# Editing a minibinder against a putative exported protein from Bordetella

The starting design is a 67-residue minibinder that lays a helix, a loop and a short strand against its target, a putative exported protein from Bordetella. Every structure and outcome here is computed, and none is measured.

Target sequence: MRADRHAWLLAACLAPALAAAGPLRVENRLAECVRVQPGLRSVEHNVVLQRFDLTVVRPIGDCGCKSALVAYQASVVREDGTRGASQSGVFGAMRSGPRILPLASDAALLGERPVALGLGCAPAD

Starting binder sequence: MKISKEEAEEIVKDMEPEKAERVLRLYDNQLEYNKKRGKKGVTLLIILALAVIAKEVDDELYVFDFQ

Predicted starting complex, target first:
């Protein structure tokens, strides 16, 4: 007769969080110098863009870089364990603040798969 | 499809002038980066990505290797 615990609706409901894009695994070889906090991933003009906040704890020259530029490499991780390179580039790391990086030039390349984002020193030019 | 500097200017003409100027500086950086790697020109996809970046992020260098 009393079985009614409705209460629990918390419900809450989190929305389907997953709506968030697939997971991002940051492989940061400069971790003693910069930190990365991932933010929103979006698709614009069929390009997958990953936002993150960069915190510069100390200049990346203290981590062995020859410049203030960080190279990134994004790879999709497929279910069968293989990785495919999808996008790379270079961004400035002299100051803390937001960054946006393309992870892929075609959203279908990533789908909902994990992306590994590697960070390291850019080649000196 | 490669985009000339004049075509890039047309693409960003409706942006706020300061942000449009930032896109065009990033375009020049990208063109120089591509030249050093034996690539010719800058693609439309790169320009579109730079425009998004310029609207949300200031004063940082970016160059990309789109495949």
């Amino acid at each position: 007769m009393r079985a009614d615990r409705h209460a629990w609706l918390l419900a809450a409901c989190l929305a389907p969080a997953l709506a968030a894009a697939g997971p991002l695994r940051v492989e940061n070889r400069l971790a003693e110098c910069v930190r990365v906090q991932p933010g929103l991933r979006s698709v614009e003009h069929n390009v997958v863009l990953q936002r993150f906040d960069l915190t510069v704890v100390r200049p990346i020259g203290d981590c062995g870089c020859k410049s203030a530029l960080v190279a990134y490499q994004a790879s999709v991780v497929r279910e069968d364990g293989t990785r495919g390179a999808s996008q790379s580039g270079v961004f400035g790391a002299m100051r803390s603040g937001p960054r946006i990086l393309p992870l892929a030039s075609d959203a279908a390349l990533l789908g909902e798969r994990p992306v590994a984002l590697g960070l390291g020193c850019a080649p000196a030019d | 499809m490669k985009i000339s500097k004049e075509e890039a200017e047309e693409i960003v003409k409706d942006m706020e002038p300061e942000k449009a100027e930032r896109v065009l500086r990033l375009y020049d950086n990208q063109l120089e980066y591509n030249k050093k790697r034996g690539k010719k020109g800058v693609t439309l996809l790169i320009i579109l990505a730079l425009a998004v970046i310029a609207k949300e992020v200031d004063d940082e260098l970016y160059v990309f290797d789109f495949q």

The binder's third helix rests on a largely hydrophobic patch that includes target Val47, Leu49 and Ile100, while binder Glu56 forms a salt bridge with target Arg51. In the following loop, binder Glu60 pairs with target Arg95 and Arg99. Binder residues 61, 63 and 65 then form backbone hydrogen bonds with target Gly92, Val90 and Ser88, as neighbouring strands do in a sheet.

All edits are to the binder. Each variant is made from, and compared with, the best design so far, called the working design.

1. Is a variant with leucine 48 to serine, valine 63 to asparagine and phenylalanine 64 to aspartate expected to retain less affinity than the starting design? Prediction: Yes, far less. The original side chains touch target His45, Val90, and Tyr72 with Pro102, respectively. The variant cannot be placed reliably on the target. Making these residues polar probably costs hydrophobic contact, though no single edit can be blamed.

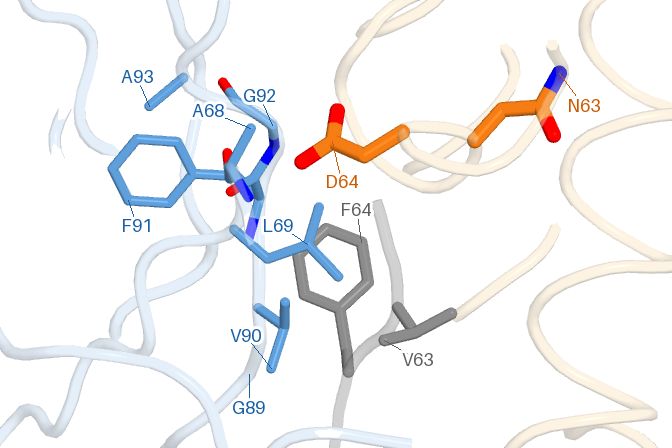
Phenylalanine 64 to aspartate and valine 63 to asparagine, laid onto the earlier pose near target Gly89, Val90 and Phe91, with old side chains gray, new ones orange and target residues blue. The close-ups each come from a single predicted structure, whose polar contacts are dashed; the text follows the consensus of the predictions, so the two can differ.

2. What consequence does valine 57 to tyrosine have for modelled binding? Prediction: Binding becomes much weaker. The loop valine sits against target Pro98 and Ile100, whereas tyrosine finds no lasting contact. This spot seems to suit a compact hydrophobic group better than a long aromatic one.

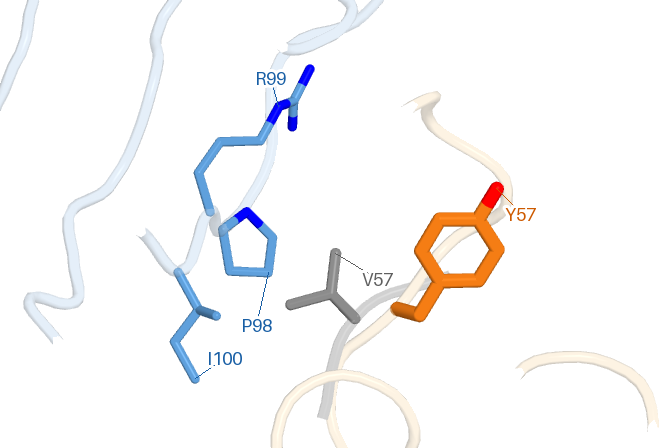
Valine 57 to tyrosine, beside target Pro98, Arg99 and Ile100.

3. What happens to predicted binding when the binder carries leucine 61 to proline? Prediction: Binding improves. Proline keeps leucine's contact with target Leu69 and its backbone hydrogen bond to target Gly92, and now also nestles against that glycine. Its ring restricts the backbone, which may hold the loop ready for strand pairing. This variant becomes the working design.

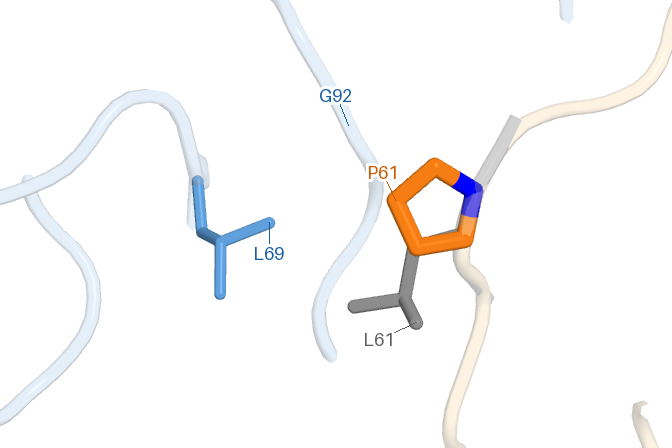
Leucine 61 to proline, beside target Leu69 and Gly92.

4. Can a variant with alanine 49 to tryptophan and valine 63 to lysine be expected to out-bind the working design? Prediction: Yes, it can. Alanine only grazes target Leu49, while tryptophan reaches target Val47, Gln87, Pro102 and Ser105. Lysine preserves the backbone bond and contact with target Val90. Elsewhere, binder Tyr62 gains a hydrogen bond to the backbone of target Ile100, and binder Phe66 leaves target Pro102 and Ser105. Either edit could account for the gain, and both are carried forward.

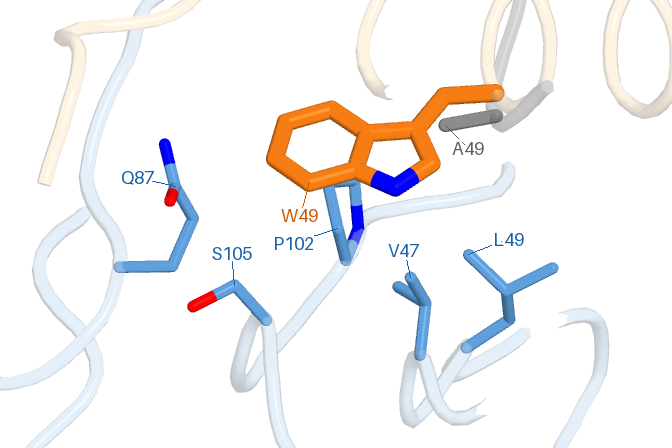
Alanine 49 to tryptophan, among target Val47, Leu49, Gln87, Pro102 and Ser105.

5. Do isoleucine 53 to lysine and aspartate 59 to lysine leave less computed affinity than the working design has? Prediction: Yes, much less. The old residues only brush target Ile100 and Arg95, respectively, and the variant has no dependable pose. Such light contacts explain little, but added positive charge may be unwelcome near the target's arginines.

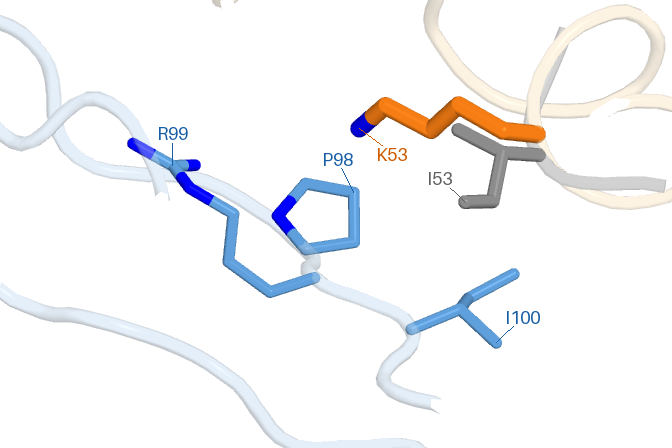
Isoleucine 53 to lysine, near target Pro98, Arg99 and Ile100.

6. How do valine 57 to tyrosine and aspartate 59 to tyrosine affect predicted binding? Prediction: It becomes far weaker. In the working design, the valine touches target Pro98, Arg99 and Ile100, and the aspartate skims target Arg95. No trustworthy placement emerges for the variant. Tyrosine 57 was damaging alone in variant 2, so it is a plausible cause here too.

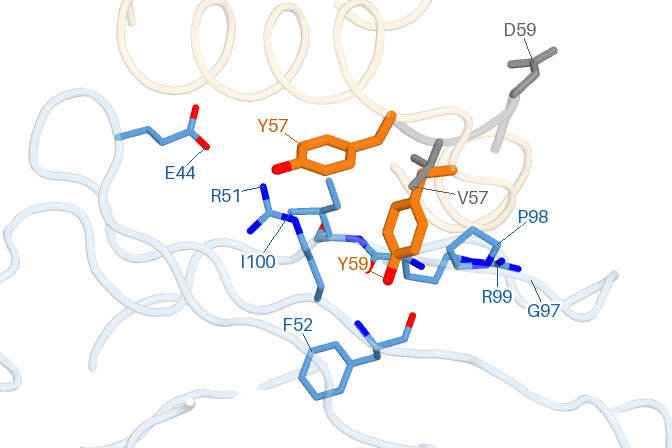
Valine 57 to tyrosine and aspartate 59 to tyrosine, laid onto the earlier pose near target Arg51, Pro98, Arg99 and Ile100.

7. What happens to modelled binding with leucine 26 to phenylalanine, leucine 45 to proline and tryptophan 49 to alanine? Prediction: Binding improves. Binder position 26, in the second helix, has no stable target contact before or after. Position 45 keeps target Ser105 but loses Val47, and position 49 retains only target Pro102. These shrinking contacts do not explain the gain, which might come from the binder's own fold. All three edits enter the working design, alongside Pro61 and Lys63.

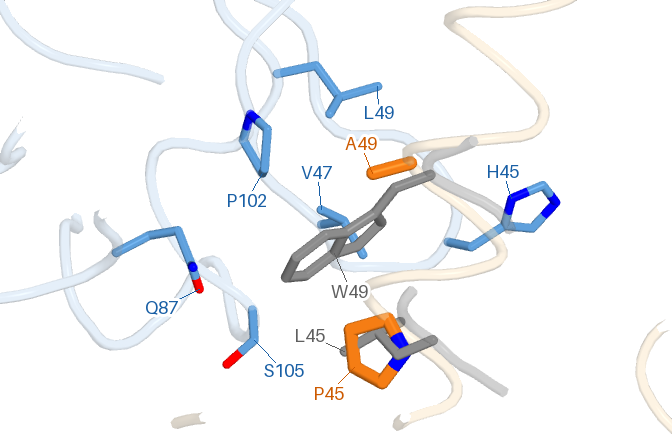
Tryptophan 49 to alanine and leucine 45 to proline, near target Val47, Pro102 and Ser105.

8. Can aspartate 59 to proline lift predicted binding above that of the working design? Prediction: No, the two roughly tie. Both residues hydrogen-bond to target Arg95 through their backbone, which suggests that the aspartate side chain is dispensable. The working design keeps aspartate.

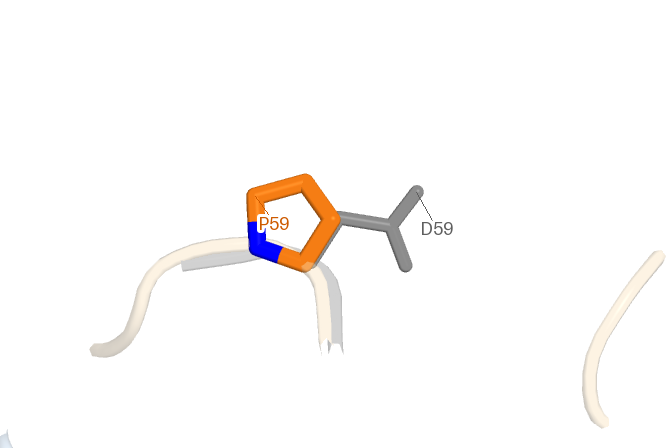
Aspartate 59 to proline, with no target residue near enough to be drawn.

9. Does a variant with glutamate 60 to aspartate and lysine 63 to valine retain less computed affinity? Prediction: Yes, far less. Aspartate still forms salt bridges with target Arg95 and Arg99, but the shorter side chain no longer lies against Arg99. Valine makes the same contacts with target Val90 as lysine does. The loss could reflect reduced reach at position 60, a benefit of lysine that the contacts do not reveal, or both.

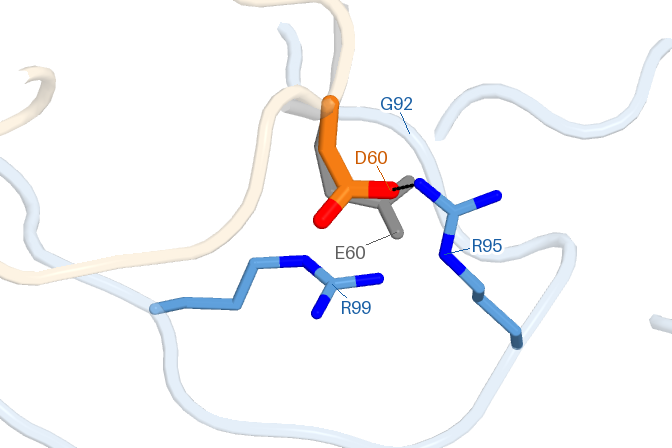
Glutamate 60 to aspartate, beside target Gly92, Arg95 and Arg99.

10. What consequence do tyrosine 62 to serine, lysine 63 to glutamate and glutamine 67 to histidine have for modelled binding? Prediction: Binding becomes much weaker. The original residues meet target Phe91, Arg99 and Leu101 (tyrosine), Val90 (lysine) and Gln87 (glutamine). The variant sits differently: serine grazes target Pro98, glutamate pairs with target Arg95, and histidine brushes target Leu69 and Gly92. Removing a ring and reversing a charge may together unseat the strand.

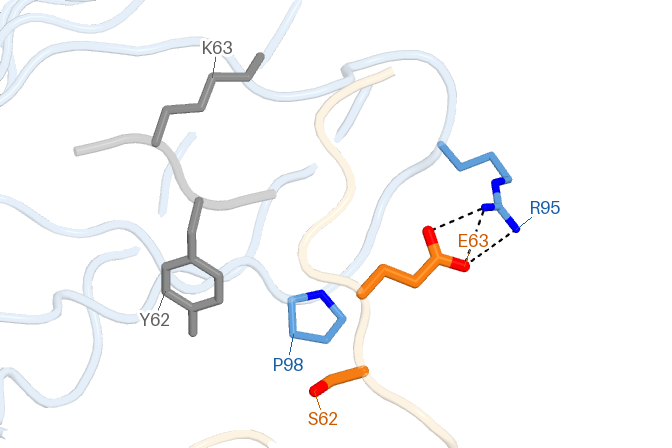
Tyrosine 62 to serine and lysine 63 to glutamate near target Arg95 and Pro98, with the old binder laid onto the new pose.

11. What happens to predicted binding when the binder carries aspartate 65 to tyrosine? Prediction: It deteriorates sharply. Tyrosine keeps the backbone bonds to target Gln87 and Ser88 and adds contact with target Gly89, but aspartate's side-chain hydrogen bond to Ser88 disappears. The helix contacts also shift, with binder Pro45 and Ala49 leaving target Ser105 and Pro102 for His45 and Val47. A short polar partner for the serine appears more valuable than extra surface.

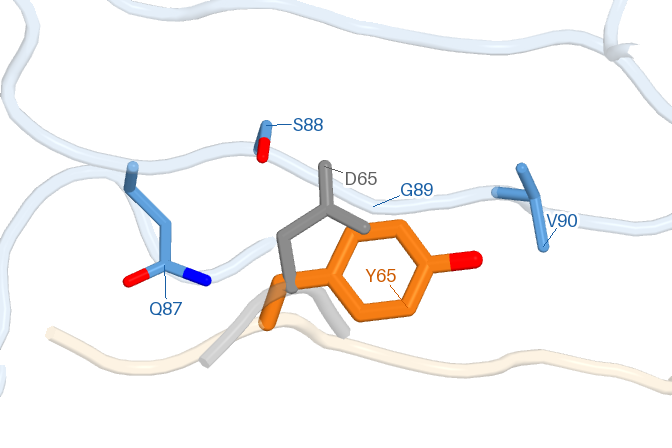
Aspartate 65 to tyrosine, along target Gln87, Ser88, Gly89 and Val90.

12. Can isoleucine 46 to tyrosine, together with aspartate 65 to tyrosine, be expected to beat the working design? Prediction: No, the variant falls far short. Binder position 46 gives up its faint contact with target Gln87. Tyrosine 65 again lacks the side-chain bond to target Ser88, and here also loses the backbone bond to Gln87. Given variant 11, the edit at 65 may be enough to explain the drop.

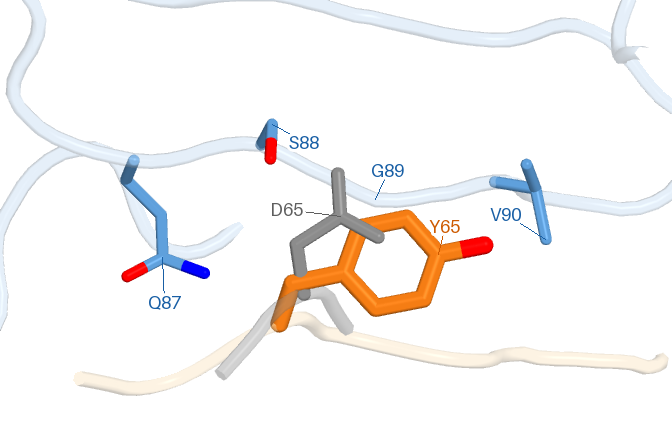
Aspartate 65 to tyrosine in this variant, beside target Gln87, Ser88 and Gly89.

13. Is less affinity expected with alanine 49 to methionine, valine 57 to aspartate and glutamate 60 to tyrosine? Prediction: Yes, much less. Methionine touches target Leu49 in place of Pro102. Aspartate only skims target Pro98 and Arg99, where valine rested on Pro98 and Ile100, and tyrosine forfeits the salt bridges to target Arg95 and Arg99. The loop's loss of both hydrophobic and charged contacts is a likely cause.

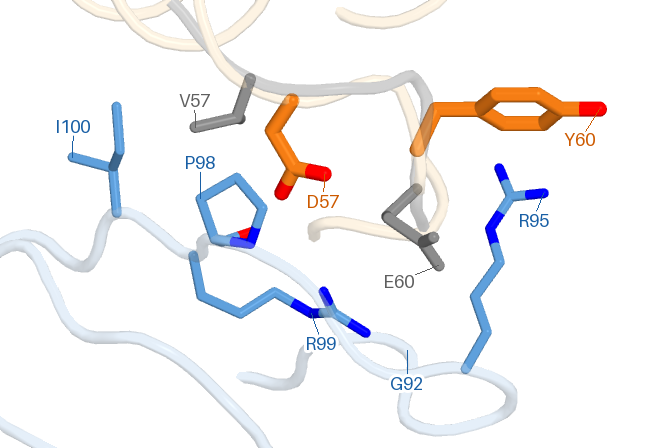
Glutamate 60 to tyrosine and valine 57 to aspartate, near target Arg95, Pro98, Arg99 and Ile100.

14. How do tyrosine 33 to phenylalanine, glutamate 56 to proline and lysine 63 to leucine affect computed binding? Prediction: It becomes far weaker. Position 33 loses a marginal contact with target Val90, while leucine maintains lysine's contacts there. Proline gives up glutamate's salt bridge to target Arg51 and its contact with target Ile100, and binder Val57 comes away from target Pro98 and Ile100. Proline may distort this end of the helix, although its effect is not isolated.

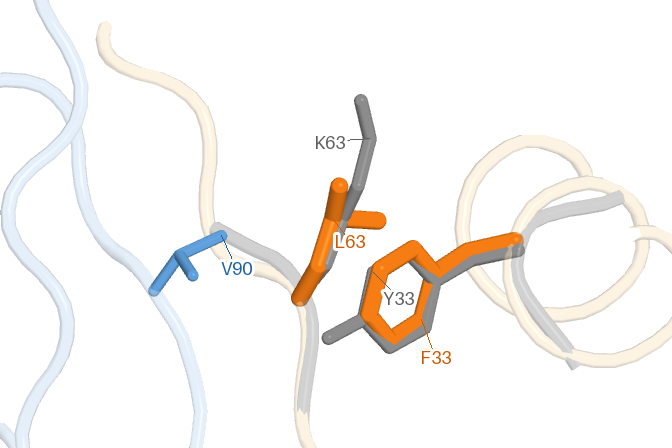
Lysine 63 to leucine and tyrosine 33 to phenylalanine, with target Val90.

15. What happens to modelled binding with tyrosine 62 to valine? Prediction: It deteriorates greatly. Tyrosine spans target Phe91, Arg99 and Leu101, but valine reaches only Phe91. Binder Ala49 also loses target Pro102, which binder Phe66 now touches. Valine generally suits strands, yet it seems too small to cover this surface.

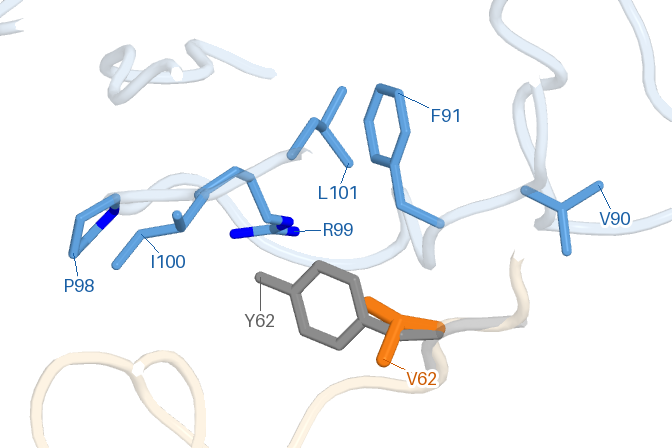
Tyrosine 62 to valine, among target Phe91, Arg99 and Leu101.

16. Can a variant with isoleucine 46 to glutamine and glutamate 56 to aspartate be expected to out-bind the working design? Prediction: No, it falls well short. Glutamine loses isoleucine's light touch on target Gln87. Aspartate keeps the contacts with target Arg51 and Ile100 and even escapes the like charge of target Glu44. However, binder Pro45, Ala49 and Val57 part from target Ser105, Pro102 and Pro98, respectively. Other contacts form, but a shifted helix may outweigh them.

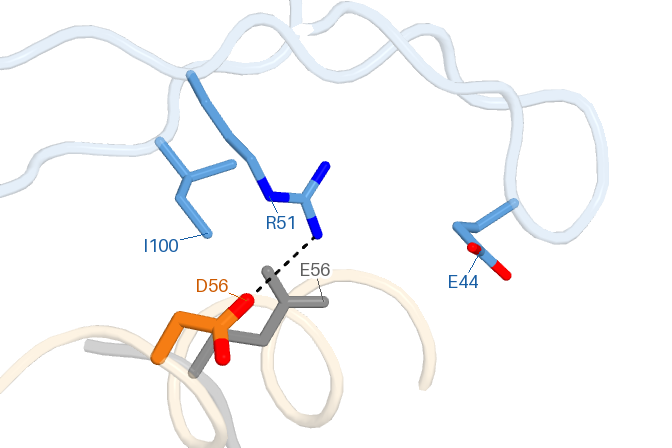
Glutamate 56 to aspartate, beside target Glu44, Arg51 and Ile100.

17. Does phenylalanine 64 to isoleucine leave the binder with less predicted affinity? Prediction: Yes, far less. Phenylalanine bridges target Tyr72 and Pro102, whereas isoleucine holds only Pro102. A new hydrogen bond from binder Tyr62 to the backbone of target Ile100 does not make up the difference. Hydrophobicity alone seems insufficient here, and the ring's reach to target Tyr72 probably matters.

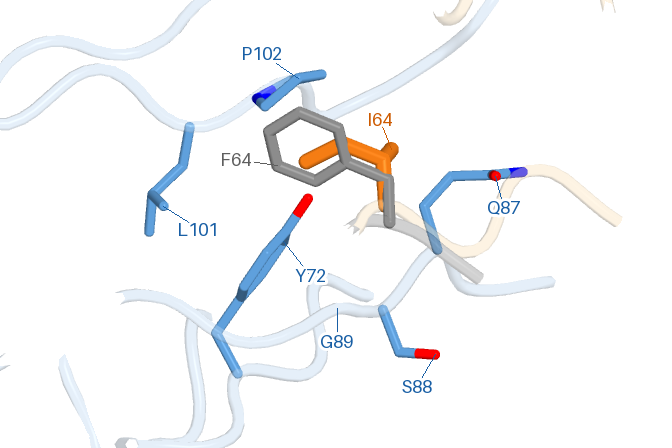
Phenylalanine 64 to isoleucine, near target Tyr72 and Pro102.

18. What consequence do alanine 49 to valine and glutamate 60 to aspartate have for computed binding? Prediction: Binding becomes much weaker. Position 49 trades target Pro102 for Val47. Aspartate keeps a salt bridge to target Arg99 but loses the one to Arg95, and binder Asp59 loses its backbone bond to Arg95 as well. As in variant 9, the shorter acid may lack reach, but a second edit again clouds the cause.

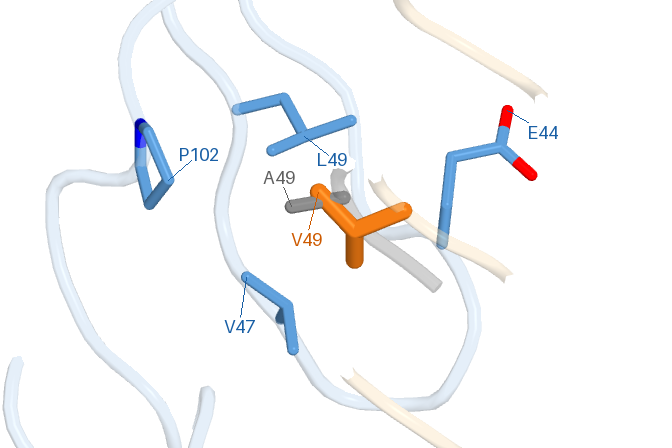
Alanine 49 to valine, near target Val47, Leu49 and Pro102.

19. What happens to predicted binding with proline 45 to glutamine, glutamate 60 to aspartate and aspartate 65 to phenylalanine? Prediction: It deteriorates sharply. The binder adopts another pose. Glutamine only brushes target His45, Val47 and Ser105, position 60 loses its arginine partners, and position 65 abandons target Gln87 and Ser88 for Phe91, Arg99 and Ile100. Disturbing polar contacts at both ends of the strand may let it slip out of register.

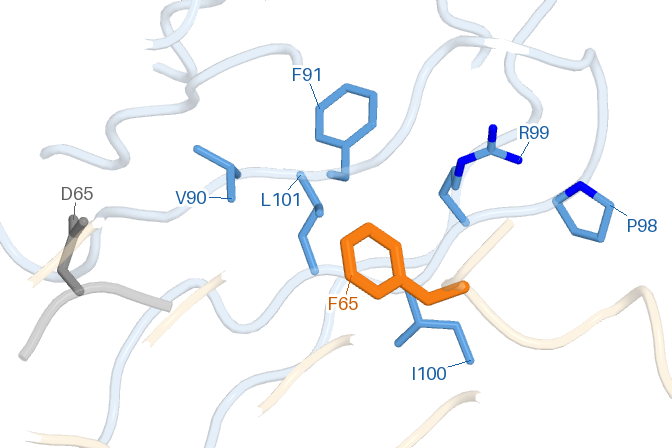
Aspartate 65 to phenylalanine near target Phe91, Arg99 and Ile100, with the old binder laid onto the new pose.

The best design overall is variant 7, predicted to bind far better than the starting design. It carries leucine 26 to phenylalanine, leucine 45 to proline, leucine 61 to proline and valine 63 to lysine, with position 49 back at alanine.

Final binder sequence: MKISKEEAEEIVKDMEPEKAERVLRFYDNQLEYNKKRGKKGVTLPIILALAVIAKEVDDEPYKFDFQ

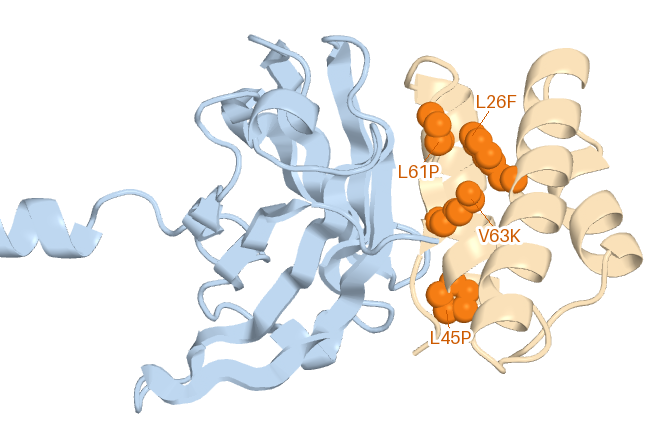
The whole final complex, with the target pale blue, the binder pale orange and side chains that differ from the start as orange spheres.

Against this target, the predictions favor a binder strand paired with target Ser88 through Gly92 and carrying aromatic rings at binder positions 62 and 64. Single edits support those rings, along with a compact valine at 57, a proline at 61 and a short hydrogen-bonding aspartate at 65. Combined edits suggest, less firmly, keeping glutamates at 56 and 60 to meet the target's arginines, and lysine at 63. Binder Phe26, Pro45 and Ala49 are favored only as a group, while position 59 accepts aspartate or proline.

The predictions argue against tyrosine at binder position 57 or 65 and against smaller, non-aromatic residues at 62 or 64. More tentatively, they discourage shortening the glutamates, putting proline at 56, or adding lysines at 53 and 59 together. Added bulk is no sure gain: the favored side chains are those whose length and chemistry match the target residues they face.